Substitutions in a minibinder against an Oscillospiraceae protein

The starting design is a 74-residue minibinder that rests two helices against its target, a large polyvalent protein associated domain-containing protein from Oscillospiraceae, possibly represented here by a single domain.

Target sequence: MILTINEDAYRFKTLSEFKSSMSRGGDVEFKWKGTDYTLSSIWPNEKMKFSIGPCTRVEKDCTVYDTVDELLEYKVGGDRLRDIITQAEIIDRTL

Starting binder sequence: SLRIELPEFKEEKHTRDVNGFIKPLAELYGVSYRFEDNGKIIVVENAEMNPEEQERVYKKFKKRLRRFIAYLQN

Computed backbone of the complex, before any changes:
Amino acid sequence: MILTINEDAYRFKTLSEFKSSMSRGGDVEFKWKGTDYTLSSIWPNEKMKFSIGPCTRVEKDCTVYDTVDELLEYKVGGDRLRDIITQAEIIDRTL
Amino acid sequence: SLRIELPEFKEEKHTRDVNGFIKPLAELYGVSYRFEDNGKIIVVENAEMNPEEQERVYKKFKKRLRRFIAYLQN
Repeated sequence: MILTINEDAYRFKTLSEFKSSMSRGGDVEFKWKGTDYTLSSIWPNEKMKFSIGPCTRVEKDCTVYDTVDELLEYKVGGDRLRDIITQAEIIDRTL
Repeated sequence: SLRIELPEFKEEKHTRDVNGFIKPLAELYGVSYRFEDNGKIIVVENAEMNPEEQERVYKKFKKRLRRFIAYLQN
């Protein structure tokens, strides 16, 4: 496996780090099993929510969650986000 | 500074949602913003930020805003 030079600086070492980043309004672009995903905090009606979906799809195909705990159950190629986010290749994210 | 053209929204809700998105995003990145051209353009800036940071922040701000606008229009 070959890691990109950006992966170490952007990697989430723990789920707690990931949850903190999202709660601060962060975003993440990551790769898992050959597909790129975009994940972002958004504020419809001034309430923070979390949008996630493959980067190659139109935004209407993104799923929106009310909480990070719900977001963590999103299936990424059959795997739960909570199980893979600390190992996924992070292409970019809010630091 | 960063200048972003906004689409004309047919629904008042979408205009309100865009405004509600810009505020926390600007706070996250430490930038100020204002509207020009009767709300058709957002100007984003922080003159105290070094040019390399400005470029990264402006690029990310623009990308996230454009993605959210696309979400609203779908």

All structures and outcomes come from computational prediction, and none has been confirmed by experiment. The binder's first helix lies along target residues I42, W43 and N45 and reaches the target's T94. Its second helix crosses the target's strands, presenting basic side chains to an acidic surface that includes D27, E29, E59 and D92, and aromatic rings to the target's I42. Each mutant is built on and compared with the template, the best design so far.

R64->T in the binder likely makes it a far poorer binder than the template. R64, on the second helix, hydrogen bonds to the target's S40 and to the backbone of its G25 and S41, and lies against its D27. Threonine is probably too short to span these partners, and the mutant has no reliably modelled position on the target.

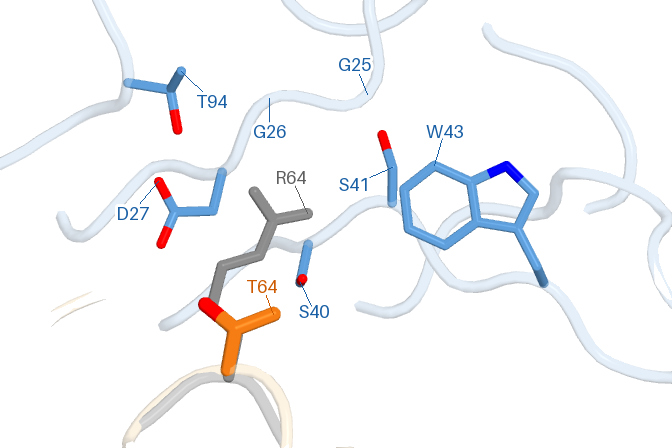
R64->T overlaid on the template's pose near target G25, D27, S40 and S41, with the old side chain in gray, the new one in orange and target residues in blue. Here and below, any dashes link polar atoms that lie close in one sampled model; only those that persist from model to model count as bonds in the text.

Against the template, R64->N is predicted to leave the binder much weaker. Again no dependable complex emerges. Asparagine can donate hydrogen bonds but lacks arginine's length and charge, which suggests that polarity alone is insufficient here.

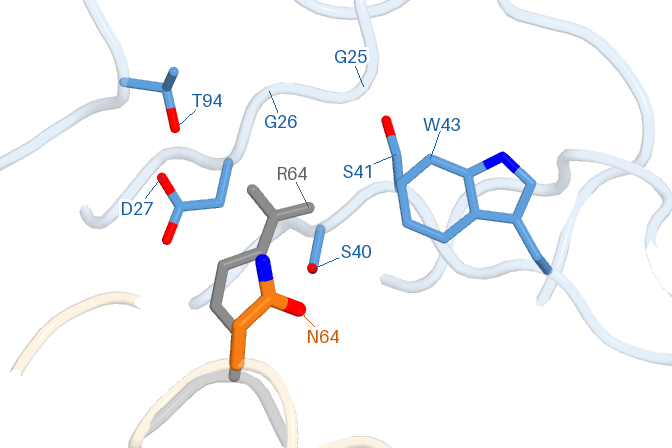
R64->N overlaid on the template's pose, with target G25, D27, S40 and S41.

With A70->Q and N74->D together, affinity for the target will probably fall sharply. Near the binder's C terminus, A70 touches the target's E59 and N74 touches the target's K60. The mutant's placement is uncertain. A larger side chain or an added negative charge near the target's E59 could be unfavorable, but the two effects cannot be separated.

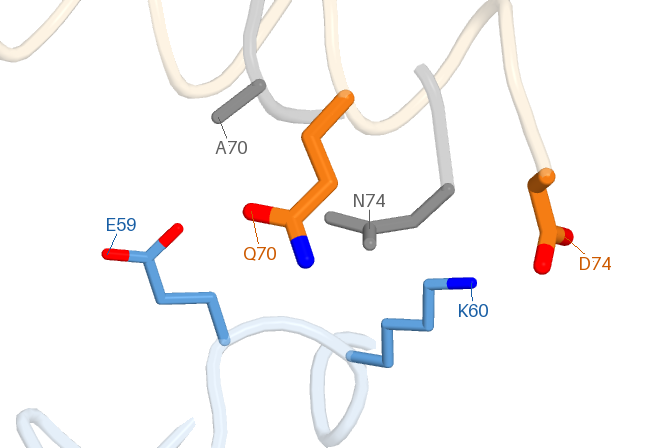
A70->Q and N74->D beside target E59 and K60.

Carrying R67->Y, the binder forms a predicted interaction that is stronger than the template's. R67, on the second helix, lies against the target's T38 and forms a salt bridge with its E59. Tyrosine gives up that bridge, packs against the target's T38, S40, I42, S51 and V58, and hydrogen bonds to S51. A ring with a polar tip appears to suit this mixture of aliphatic and hydroxyl side chains. The binder's R64 also gains a hydrogen bond to the backbone of target G26, and its N74 shifts from the target's K60 to E59. This mutant becomes the template.

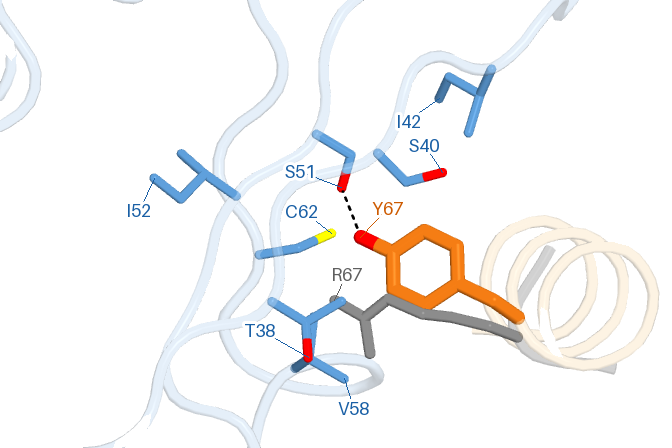
R67->Y among target T38, S40, I42, S51 and V58.

For the Y71->W mutant, the computed verdict is strongly detrimental. Binder Y71, late in the second helix, sits against the target's I42 and V64. Tryptophan keeps both and adds the target's P44, but the binder's R64 loses its hydrogen bond to target S40, and its Y67 loses touch with target T38 and V58. The larger ring may displace the helix enough to loosen neighboring contacts.

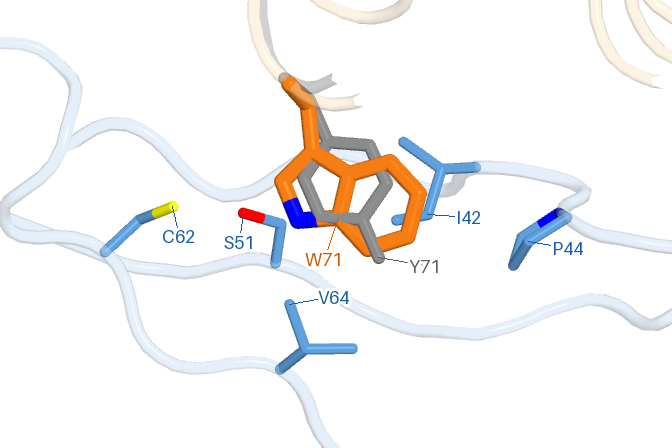
Y71->W beside target I42, P44 and V64.

In the F21->Y mutant, the modelled association with the target is far weaker than in the template. F21, on the binder's first helix, rests on the target's I42 and W43, whereas the mutant cannot be placed with confidence. Tyrosine adds only a hydroxyl, so there may be no room or partner for a group at the far end of the ring.

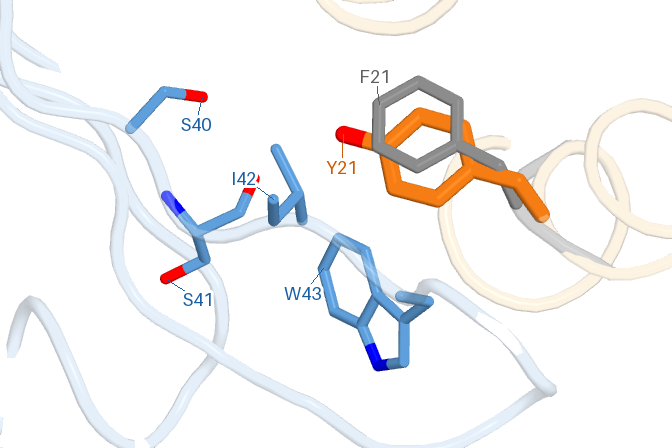
F21->Y overlaid on the template's pose, next to target I42 and W43.

K13->Q likely yields a much poorer binder than the template. No trustworthy arrangement of the two chains is found. K13, on the binder's first helix, makes no persistent contact with the target, so the contacts do not explain this result.

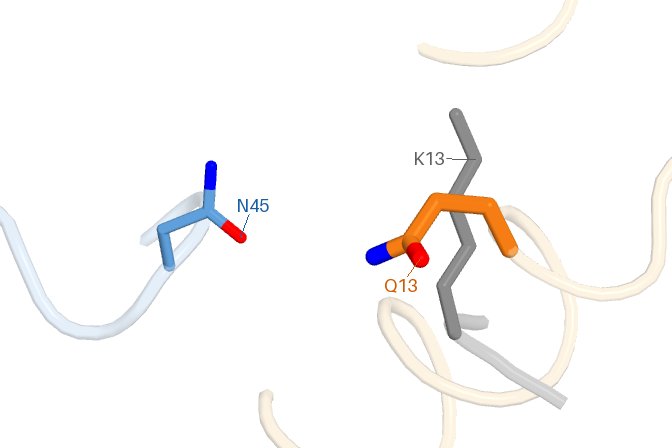
K13->Q near target N45.

Relative to the template, F21->Y with R64->E is predicted to weaken binding greatly. The complex is again unresolved. Glutamate cannot donate arginine's hydrogen bonds to the backbone of target G25, G26 and S41, and it would bring a negative charge near the target's D27. However, F21->Y is already very unfavorable alone, so the cost of the charge reversal is unknown.

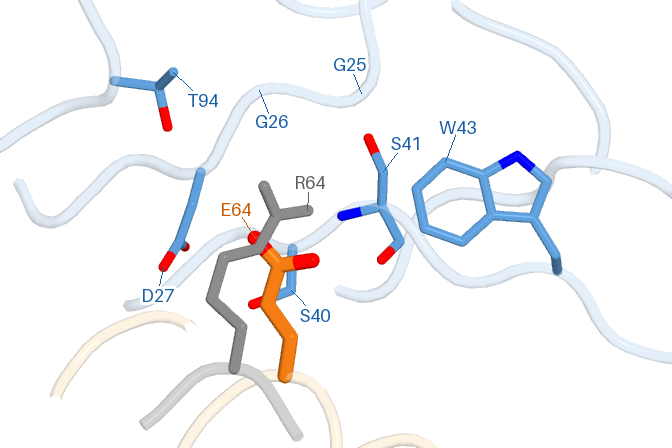
R64->E with target G25, G26, D27, S40 and S41.

When G20->N is combined with L28->Y, affinity will probably drop steeply. On the binder's first helix, G20 only grazes the target's W43 and E46, while L28 fits against the target's G25 and T94. The mutant has no well-defined docking position. Both substitutions add bulk and either could crowd the interface, but neither is tested alone.

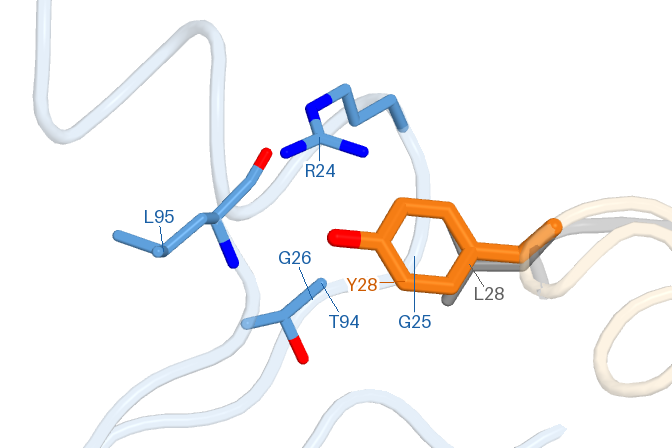
L28->Y overlaid on the template's pose, near target R24, G25 and T94.

With D17->S, the binder is expected to form a far weaker interaction than the template does. D17, on the first helix, hydrogen bonds to the backbone of the target's N45. The mutant is not reliably positioned, possibly because the shorter, uncharged serine holds this target loop less firmly than a carboxylate does.

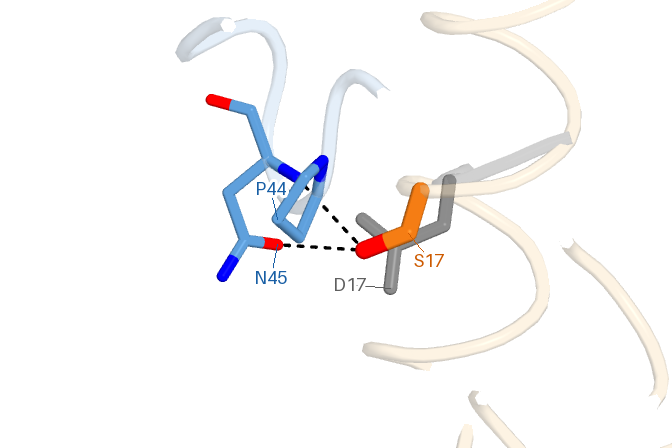
D17->S beside target P44 and N45.

The prediction for P24->S with Y29->I is highly unfavorable. Binder P24 lies against the target's W43, and binder Y29 both touches and hydrogen bonds to the target's T94. No credible pose is obtained for the mutant. Serine offers tryptophan little nonpolar surface and isoleucine has no hydroxyl, so either end of this first-helix segment could be responsible.

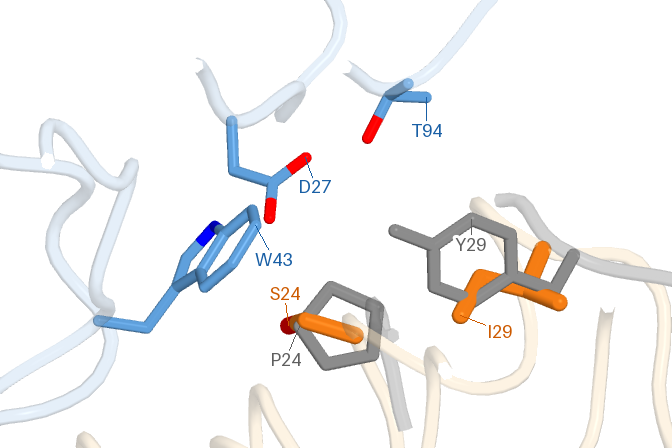
Y29->I and P24->S overlaid on the template's pose, with target D27, W43 and T94.

In the mutant combining F21->Y and Y29->R, predicted binding is much weaker than in the template. The binder's own rings at these positions meet the target's I42, W43 and T94, and the new pair leaves its placement in doubt. F21->Y could account for the loss by itself, so little is learned about arginine at binder position 29.

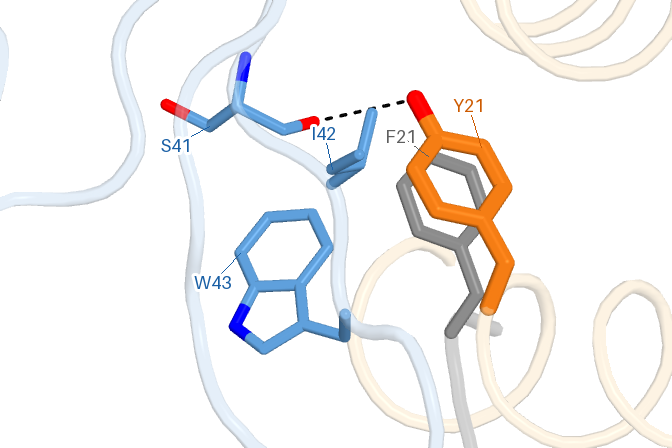
F21->Y next to target S41, I42 and W43.

K13->Q together with P24->M likely gives a better binder than the template. Methionine keeps proline's contact with the target's W43 and extends to its G25, while Q13 hydrogen bonds to the target's E46. The binder's R16 gains a salt bridge with that glutamate, and its D17 adds contact with target N45 and a hydrogen bond to the E46 backbone. On the other helix, binder Y67 loses target T38 and binder N74 loses its bond to the backbone of target E59.

Because K13->Q alone is strongly unfavorable on the same template, P24->M is what reverses the outcome. A flexible nonpolar side chain in place of a helical proline may seat the first helix better, bringing Q13 within reach of the target. Whether methionine needs the glutamine is untested. Both substitutions enter the template.

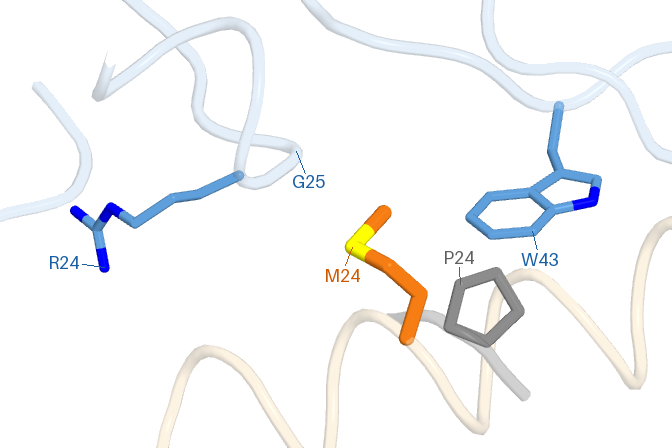
P24->M with target R24, G25 and W43.

Against this template, E11->K with D17->S is predicted to leave a far poorer binder. Binder position 11, in a loop, makes no lasting target contact as either residue. S17 still touches the target's P44 and bonds to the N45 backbone, but loses aspartate's packing against N45 and its bond to the E46 backbone. The binder's Y29 also stops packing against target T94. As in the single D17->S mutant, aspartate seems preferred, here despite the nearby negative charge of target E46, although E11->K may contribute.

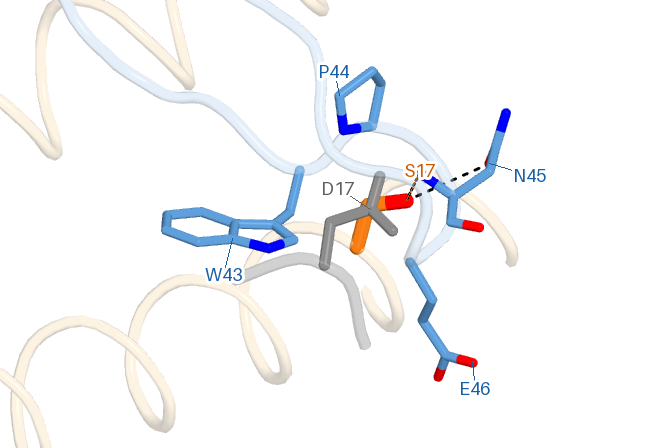
D17->S beside target W43, P44, N45 and E46.

With F21->E and K60->M, affinity will probably stay about the same. Binder E21 trades the ring's packing on target I42 and W43 for a hydrogen bond to the W43 backbone. On the second helix, binder K60 forms salt bridges with the target's D27 and D92, which methionine only brushes, but the binder's K63 picks up a bridge to D27. Binder R16 loses its bridge to target E46, and binder D17 its packing on target P44 and N45. The new polar contacts may offset these losses. Position 21 thus need not be aromatic in this combination, and the trouble with tyrosine may be one of shape. The template is retained.

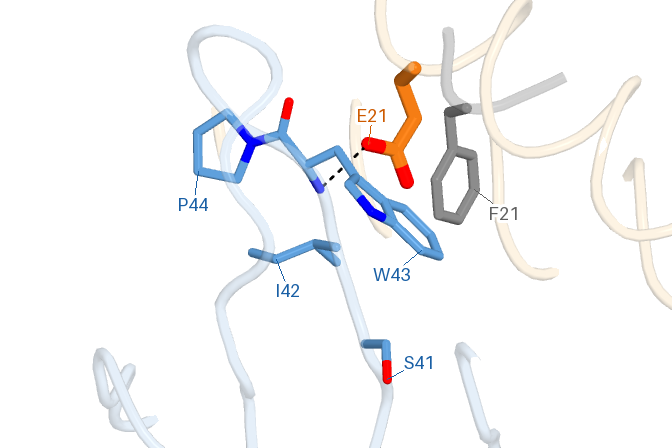
F21->E with target S41, I42, W43 and P44.

Carrying F68->W, the binder forms a computed interaction weaker than the template's. Both rings, on the second helix, contact the target's I42, W43 and P44, so the extra bulk finds no new partner. The binder's R64 gains a salt bridge with target D27, but its D17 loses packing on target N45 and its Y67 loses packing on target S51. As at binder position 71, tryptophan appears to disturb its neighbors.

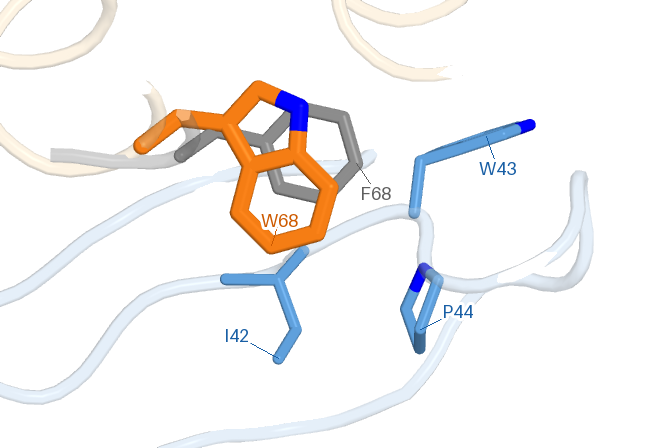
F68->W against target I42, W43 and P44.

The best design overall carries K13->Q, P24->M and R67->Y, and is predicted to bind far better than the starting design, with a confidently modelled interface.

Final binder sequence: SLRIELPEFKEEQHTRDVNGFIKMLAELYGVSYRFEDNGKIIVVENAEMNPEEQERVYKKFKKRLRYFIAYLQN

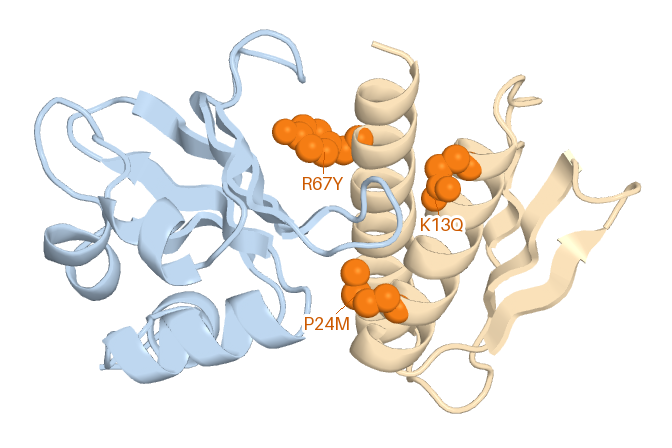
The whole final complex, with the target in pale blue, the binder in pale orange and side chains that differ from the start as orange spheres.

The predictions favor a binder that covers the target's I42, W43 and P44 with closely fitting nonpolar side chains: F21, M24, F68 and Y71 in the final design. They favor tyrosine at binder position 67, whose ring and hydroxyl meet target I42 and S51, and arginine at binder position 64, which reaches the backbone of target G25 and S41. The target's N45 and E46 loop is best served by binder D17, joined by R16 and by Q13 when M24 is present. Binder L28 and Y29 cover target T94, while binder R56, K60 and K63 pair with the target's D92, D27 and E29, although none of these five is tested alone and the binder's K60 can be replaced in one combination. The predictions disfavor short polar residues at binder position 64, serine at 17, tyrosine at 21, tryptophan at 68 or 71, and glutamine at 13 while proline remains at 24.